# Fitting a nanobody to a bacterial DUF2188 domain-containing protein

The surface the nanobody covers on this bacterial DUF2188 domain-containing protein is largely helical, with short strands and loops alongside. It is rich in glutamate and lysine, with hydrophobic side chains scattered among the charges.

Target sequence: MPWNKNDYPDAMKNLNKEVKEKAIEIANSLVEDGYEEGRAIPIAIDEAEKIGNTKNDEIYQLINQNDQWAIKKEGAERASKTFETKEEALKYGDELLAKKQIQLKVYKKDGALERTKKYSEK

Starting nanobody: EVQLVESGGGLVQAGGFLRLSCELRGSTLDDDAMAWFRQAPGKEREFVAGMRRRPHYGEFVKGRFTISRDNAKSTVYLQMSSLKPEDTAIYFCARSVHYLDIRTEENYDYWGRGTQVTVSS

A model of the two together, with the target as the first chain:
């Protein structure tokens, strides 16, 4: 891990805290994956800024299937993860909201849409 | 819909070999991170191997497994050797379209149904 919050590329110095931390994470991952630093840093900044601006087209669903609660990306055949309770699924869904800044459509057991949760920047 | 289809699992004796395959249908691999995770009964899913450009392995692998990909066939492979009873698990293929950490389960958006690997003594 070449970078951290206290030792990061100069190109990231003017990013706000949340975007900078995400850019550092992405840049480290890309370098570990074999990208040269000069290519990894611009990609990481671009990706972190896109994530920081809510991605309206990425939607996850919290649905009841087969008496379990599932978190599933729209367009995927299978759930990312299943849970015994809605509370557990909501906890996981809230983590996705924070990390990926997606939309989460929460459904009732009967399949009706209950609400849509979105990441809100402050 | 985007689908990941695993194959190649089965029953094998300790010290044996298996080759798992995962085909991506409904999309192309491109620069996507592809990974294998495994889950033994009663345990959390754990990272086995993943790659975008370079392979990455969980510490328990210790050179026994090799991940590779063939973008023309939209397929990712896990060559498993020197198998141990401790490797018994369901092996899941996973795909992420984001440039995020390759080892973190939550970064993967698409998942297969899994293929069972059973290693007997």
């Amino acid at each position: 891990m070449p970078w951290n919050k206290n030792d990061y590329p100069d190109a990231m110095k003017n990013l706000n805290k949340e975007v900078k931390e995400k850019a550092i994470e992405i840049a480290n991952s890309l370098v570990e994956d074999g990208y040269e630093e000069g290519r990894a840093i611009p990609i990481a900044i671009d990706e972190a800024e896109k994530i920081g601006n809510t991605k309206n087209d990425e939607i996850y669903q919290l649905i009841n299937q087969n008496d379990q609660w599932a978190i599933k990306k729209e367009g995927a055949e299978r759930a990312s993860k299943t849970f015994e309770t809605k509370e557990e699924a909501l906890k996981y869904g809230d983590e996705l909201l924070a990390k990926k800044q997606i939309q989460l459509k929460v459904y009732k057991k009967d399949g009706a849409l209950e609400r849509t949760k979105k990441y809100s920047e402050k | 819909e985007v689908q990941l289809v695993e194959s190649g699992g089965g029953l094998v004796q300790a010290g044996g070999f298996l080759r798992l395959s995962c085909e991506l249908r409904g999309s192309t691999l491109d620069d996507d991170a592809m990974a294998w995770f495994r889950q033994a009964p009663g345990k959390e899913r754990e990272f086995v191997a993943g790659m975008r450009r370079r392979p990455h392995y969980g510490e328990f692998v210790k050179g026994r497994f090799t991940i590779s990909r063939d973008n023309a066939k939209s397929t990712v492979y896990l060559q498993m050797s020197s198998l141990k009873p401790e490797d018994t698990a369901i092996y899941f293929c996973a795909r992420s379209v984001h440039y995020l950490d390759i080892r973190t389960e939550e970064n993967y958006d698409y998942w297969g149904r899994g293929t069972q690997v059973t290693v007997s003594s």

Every structure and effect on binding here is a model's prediction, presumably a sensible estimate but never a measurement. Residues are numbered sequentially along each chain, with no antibody numbering scheme. Each variant is built on and compared with the template, the best design so far. The first template is the starting nanobody, which has no reliable placement on the target.

## 1. Position 98

Changing H to P at position 98, in the binder's CDR3, leaves predicted binding about the same. Proline restricts the backbone, but neither version docks convincingly, so there are no contacts to compare. The template stays.

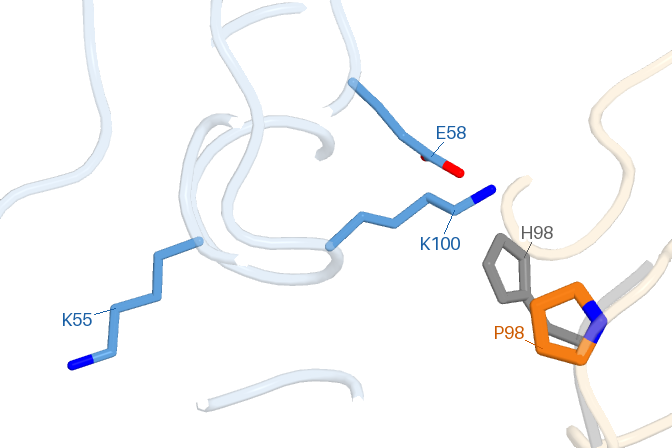
H to P at position 98 near target K55, E58 and K100, with the old side chain gray, the new one orange and target residues blue. In every panel, a dashed line is a polar contact in that particular model; the description keeps to bonds found in a majority of the models.

## 2. Positions 99, 102 and 110

This variant combines Y to E at position 99, I to V at 102 and Y to H at 110, and it underperforms in silico. All three shrink CDR3 side chains, but without a trustworthy complex the cause is unclear. None is kept.

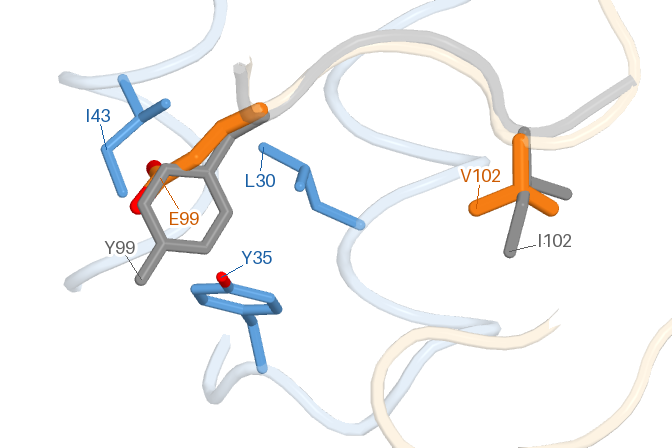
Y to E at position 99 and I to V at 102 near target L30, Y35 and I43, with the old binder laid onto the new pose.

## 3. Positions 56, 103 and 109

With H to K at position 56, R to K at 103 and D to N at 109, the calculation shows no real preference. These CDR2 and CDR3 substitutions make the binder more positive without settling its placement, and they are dropped.

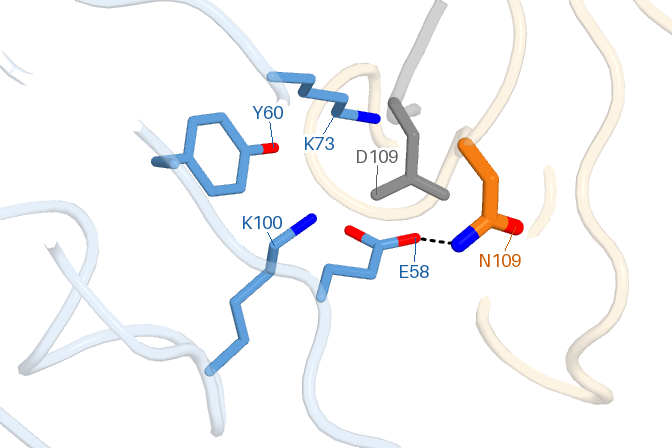
D to N at position 109 near target E58, Y60, K73 and K100.

## 4. Position 53

R to W at position 53 is expected to hurt. A flexible cation in CDR2 becomes a bulky aromatic, though the docking is too uncertain to show why that matters. Arginine stays.

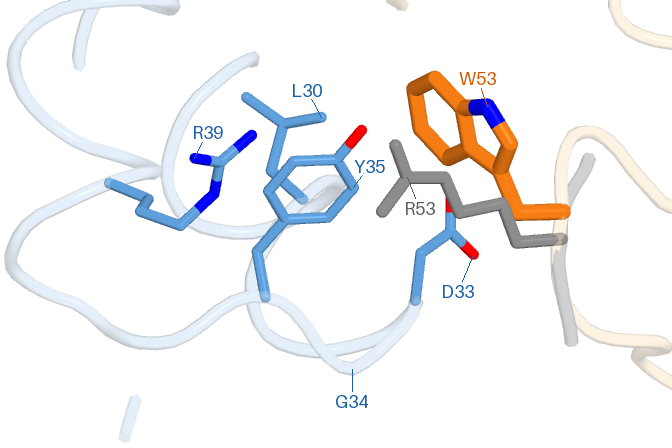
R to W at position 53 near target L30, D33, G34, Y35 and R39.

## 5. Position 101

Substituting D to V at position 101 has no clear predicted effect. Trading a CDR3 charge for a small hydrophobic group yields no dependable contacts, and the template stands.

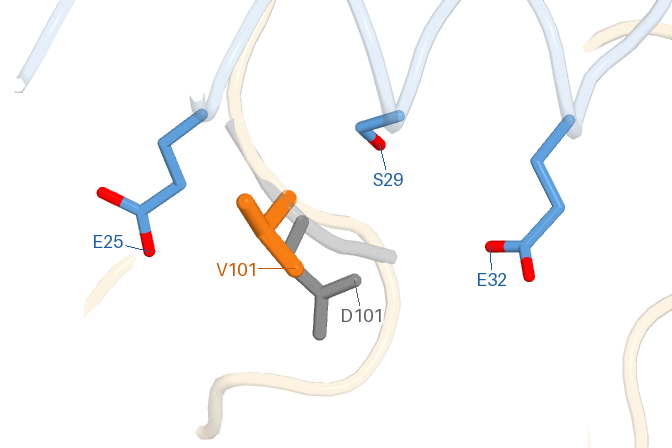
D to V at position 101 near target E25, S29 and E32.

## 6. Position 53

R to K at position 53 performs about as well as the template in silico. Lysine preserves the charge, and the binder's position remains unresolved. It is not adopted.

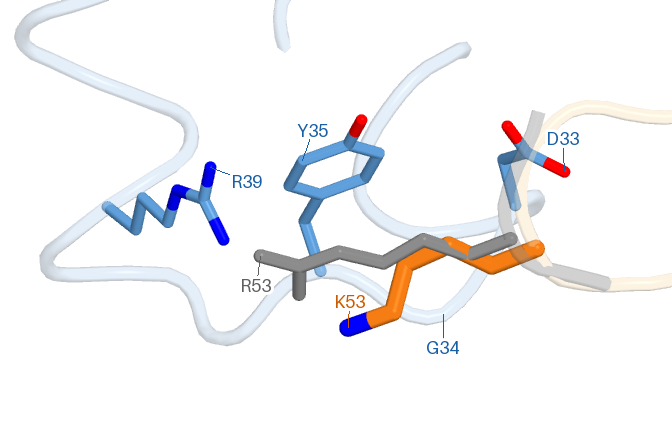
R to K at position 53 near target D33, G34, Y35 and R39.

## 7. Positions 100, 107 and 109

Together, L to I at position 100, N to S at 107 and D to N at 109 are disfavored by the calculation. No reliable contacts explain the decline or single out one of these modest CDR3 changes. All are discarded.

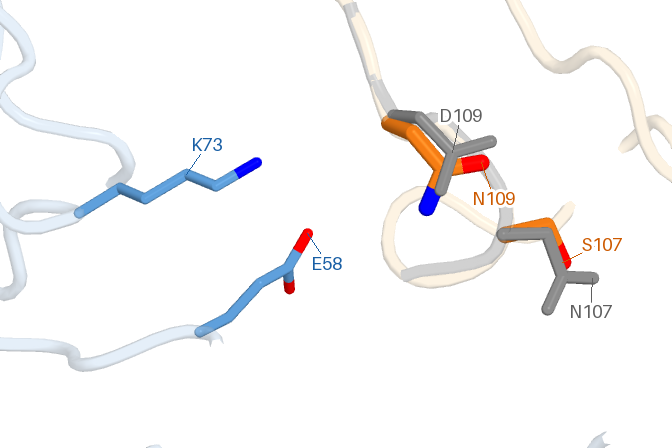
D to N at position 109 and N to S at 107 near target E58 and K73, with the old binder laid onto the new pose.

## 8. Positions 52, 99 and 109

A variant with R to N at position 52, Y to W at 99 and D to Y at 109 is predicted to bind worse. It removes charges and adds aromatic bulk, but its uncertain docking offers no explanation. The template is retained.

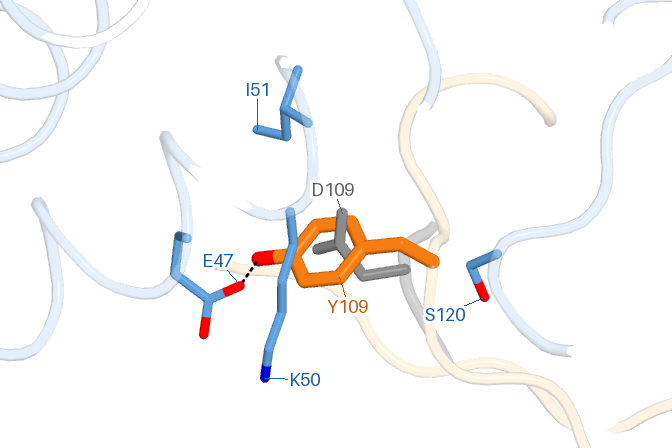
D to Y at position 109 near target E47, K50, I51 and S120, with the old binder laid onto the new pose.

## 9. Positions 54, 108 and 110

R to L at position 54, Y to R at 108 and Y to L at 110 leave the predicted outcome essentially level and are not kept. Since neither design has a defined interface, this is weak evidence that these positions are tolerant.

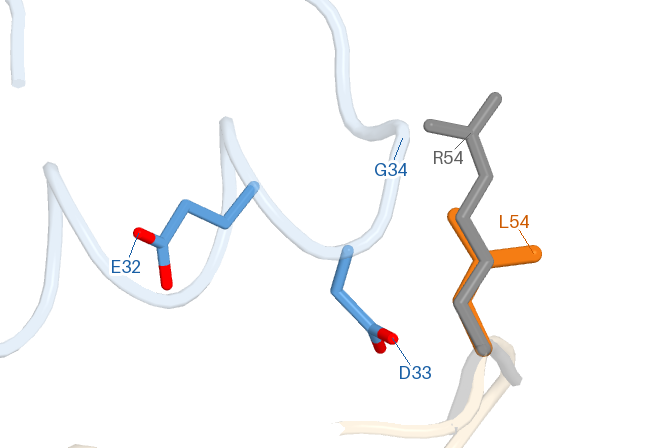
R to L at position 54 near target E32, D33 and G34, with the old binder laid onto the new pose.

## 10. Positions 53, 97 and 99

With R to N at position 53, V to A at 97 and Y to K at 99, the modelled interface improves. This variant becomes the template, and its placement is firm enough to read.

In CDR2, binder N53 hydrogen-bonds to target D33 through its own backbone, also bonds to the backbone of D33, and rests against target Y35. A short amide suits such close polar contacts. In CDR3, binder K99 lies along target I43 and E47, plausibly because lysine offers both a hydrocarbon stem and a charge compatible with glutamate. Binder A97 only grazes target E47. The three arrive together, so none can take the credit alone.

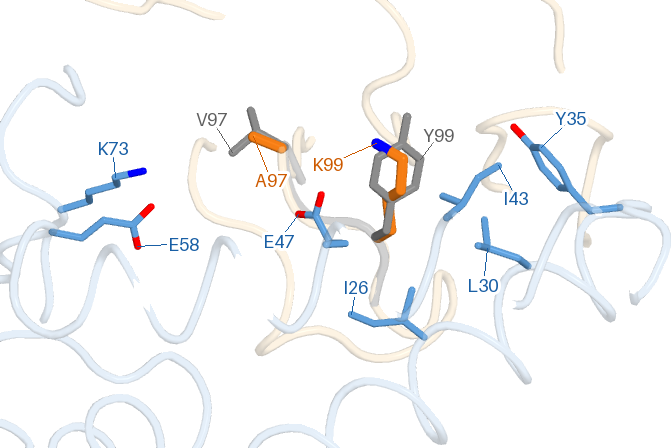
Y to K at position 99 and V to A at 97 near target I26, L30, Y35, I43, E47, E58 and K73.

## 11. Position 105

E to P at position 105 is strongly disfavored by the calculation. In the template, binder E105 forms a salt bridge with target K81, whereas the variant has no reliable placement. Proline removes the charge and constrains CDR3, and either could be responsible. Glutamate stays.

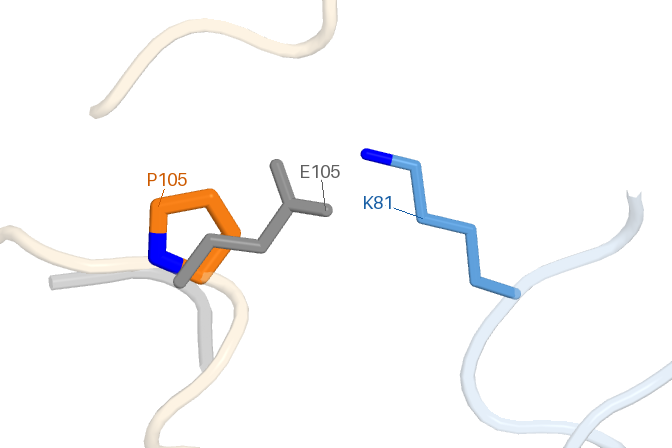
E to P at position 105 near target K81, with the variant laid onto the earlier design's pose.

## 12. Positions 53, 54 and 105

Combining N to Q at position 53, R to N at 54 and E to R at 105 is expected to hurt badly. The template's N53 and R54 both hydrogen-bond to target D33, and R54 also bonds to the backbone of target E32. Altering them may disturb that fit, while arginine at 105 would bring a like charge toward target K81. The docking becomes uncertain, the causes cannot be separated, and the variant is rejected.

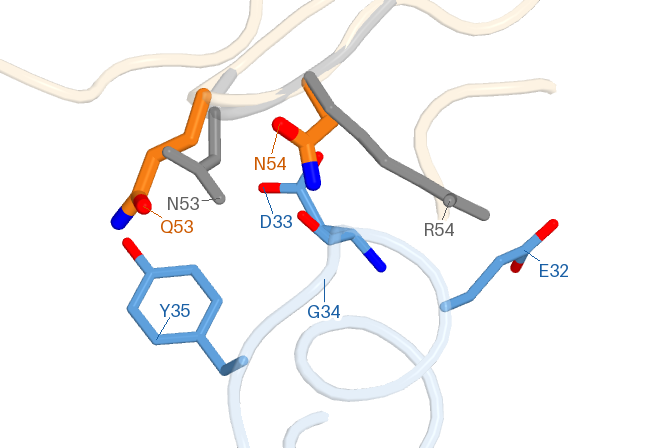
N to Q at position 53 and R to N at 54 near target E32, D33, G34 and Y35, with the variant laid onto the earlier design's pose.

## 13. Position 103

R to S at position 103 underperforms in silico. Binder R103 makes a salt bridge with target E32, which short, neutral serine cannot reproduce. That loss probably explains why the complex is no longer well defined. Arginine is retained.

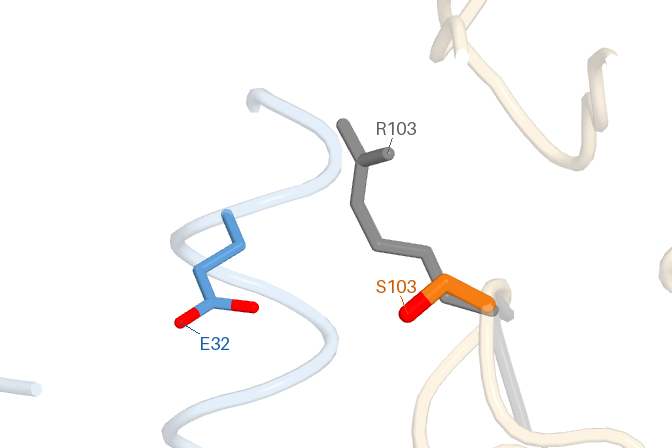
R to S at position 103 near target E32.

## 14. Positions 53, 100 and 109

After N to I at position 53, L to G at 100 and D to N at 109, the modelled interface deteriorates sharply. Isoleucine lacks the amide that binder N53 offers to target D33. Glycine removes the side chain with which binder L100 touches target I26. Asparagine gives up the salt bridge from binder D109 to target K100, although it also removes a like charge near target E58. Any of these losses might unseat the binder, and the template stands.

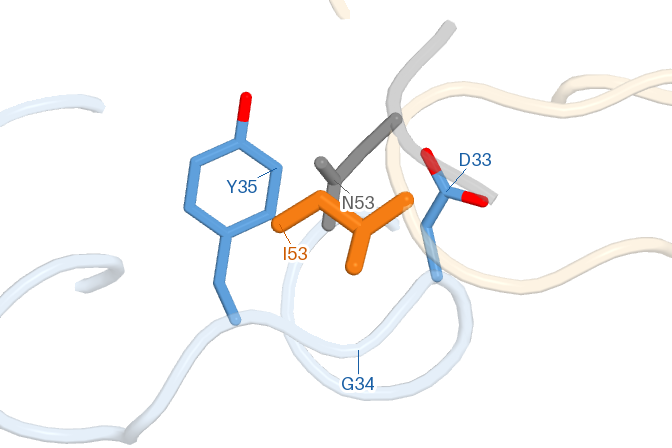
N to I at position 53 near target D33, G34 and Y35.

## 15. Position 52

R to N at position 52 is predicted to bind far worse. The template's R52 pairs with target D33 in a salt bridge, and the variant has no convincing docking. Asparagine likely lacks the reach and charge to serve this acidic patch, so arginine stays.

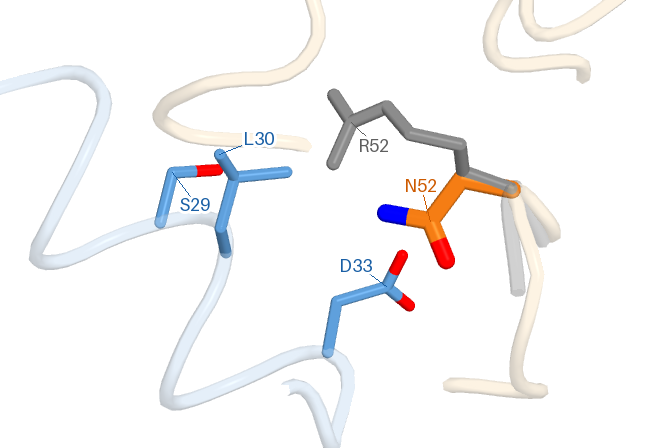
R to N at position 52 near target S29, L30 and D33, with the variant laid onto the earlier design's pose.

## 16. Position 110

The calculation heavily disfavors Y to R at position 110. Binder Y110 hydrogen-bonds to target K73 and lies against both K73 and A76. Arginine removes the ring and would put a cation beside a lysine, which may be why the placement becomes unreliable. Tyrosine is kept.

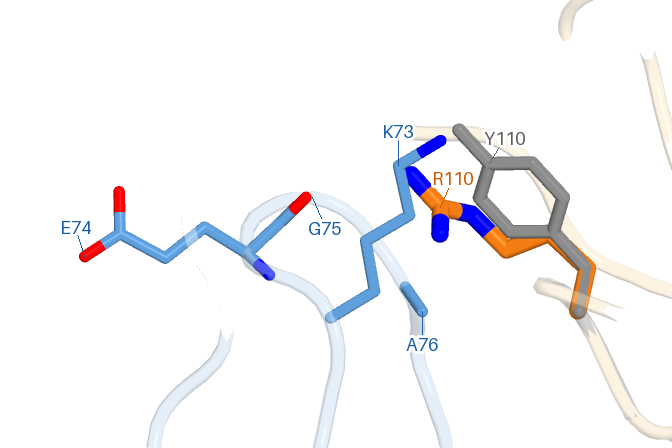
Y to R at position 110 near target K73, E74, G75 and A76, with the variant laid onto the earlier design's pose.

## 17. Position 106

E to L at position 106 is expected to help greatly, and it enters the template. Binder E106 touches only target Y92, while leucine nestles against Y92, E95 and L96 on the same helix. The likely reason is that a hydrophobic side chain suits this patch better than a carboxylate close to target E95.

Contacts shift elsewhere too. Binder E44 gains a salt bridge to target K81, binder R52 a hydrogen bond to target S29, and binder D101 a backbone hydrogen bond to target E25. Binder N53 leaves target Y35, and hydrogen bonds are lost from binder R54 to the target E32 backbone and from binder N107 to target K99.

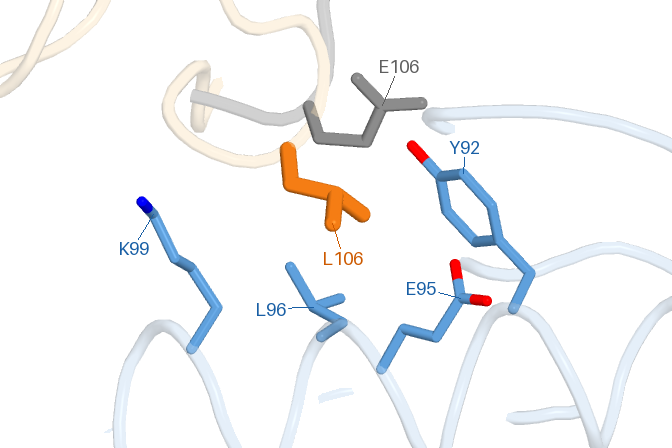
E to L at position 106 near target Y92, E95, L96 and K99.

## 18. Position 56

H to L at position 56, in CDR2, outperforms the template in silico and is kept. Histidine touches target E32 and hydrogen-bonds to D33, whereas leucine retains only the E32 contact. Meanwhile binder L100 gains contact with target I51, and binder N53 loses its bond to the backbone of target D33. The local contacts do not explain the gain, though a small adjustment toward better hydrophobic packing may contribute.

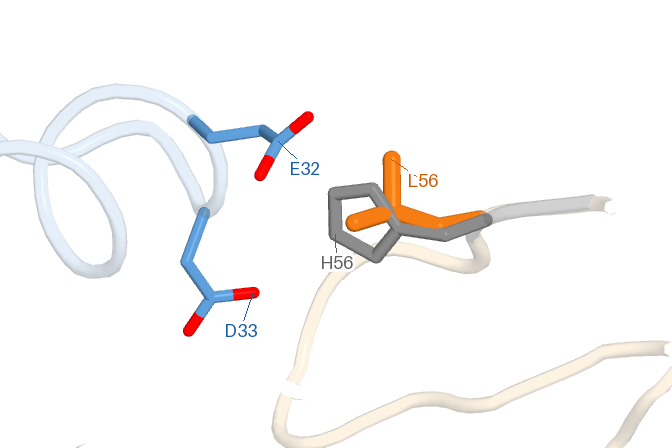
H to L at position 56 near target E32 and D33.

## The resulting design

The best design overall is variant 18, which carries R to N at position 53, H to L at 56, V to A at 97, Y to K at 99 and E to L at 106. It is predicted to bind far better than the starting nanobody, with a confidently modelled interface.

Final nanobody: EVQLVESGGGLVQAGGFLRLSCELRGSTLDDDAMAWFRQAPGKEREFVAGMRNRPLYGEFVKGRFTISRDNAKSTVYLQMSSLKPEDTAIYFCARSAHKLDIRTELNYDYWGRGTQVTVSS

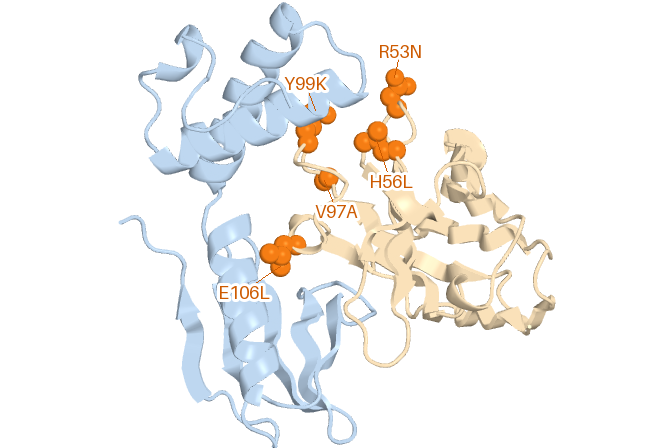
The whole final complex, with the target pale blue, the binder pale orange and side chains that differ from the start as orange spheres.

## What this target wants from a binder

The predictions favor hydrophobic CDR3 side chains at two patches. Binder L106, the clearest single gain, meets target Y92, E95, L96 and K99, while binder L100 meets target E25, I26 and I51.

Along the target stretch from S29 to D33, they favor arginine at binder positions 52 and 103, which in the final model engage S29 and E32 respectively. Binder N53 and R54 hold target D33 through backbone hydrogen bonds, and leucine at 56 lies against target E32. Asparagine at 53 and lysine at 99 are supported only as part of a combined change.

The target's lysines are best met by acidic or aromatic partners in these models: binder E105 and framework E44 for K81, D109 for K100, and Y110 for K73.

The calculations argue against shortening and neutralizing R52 or R103, putting proline at 105, placing arginine at 110, or leaving a carboxylate at 106.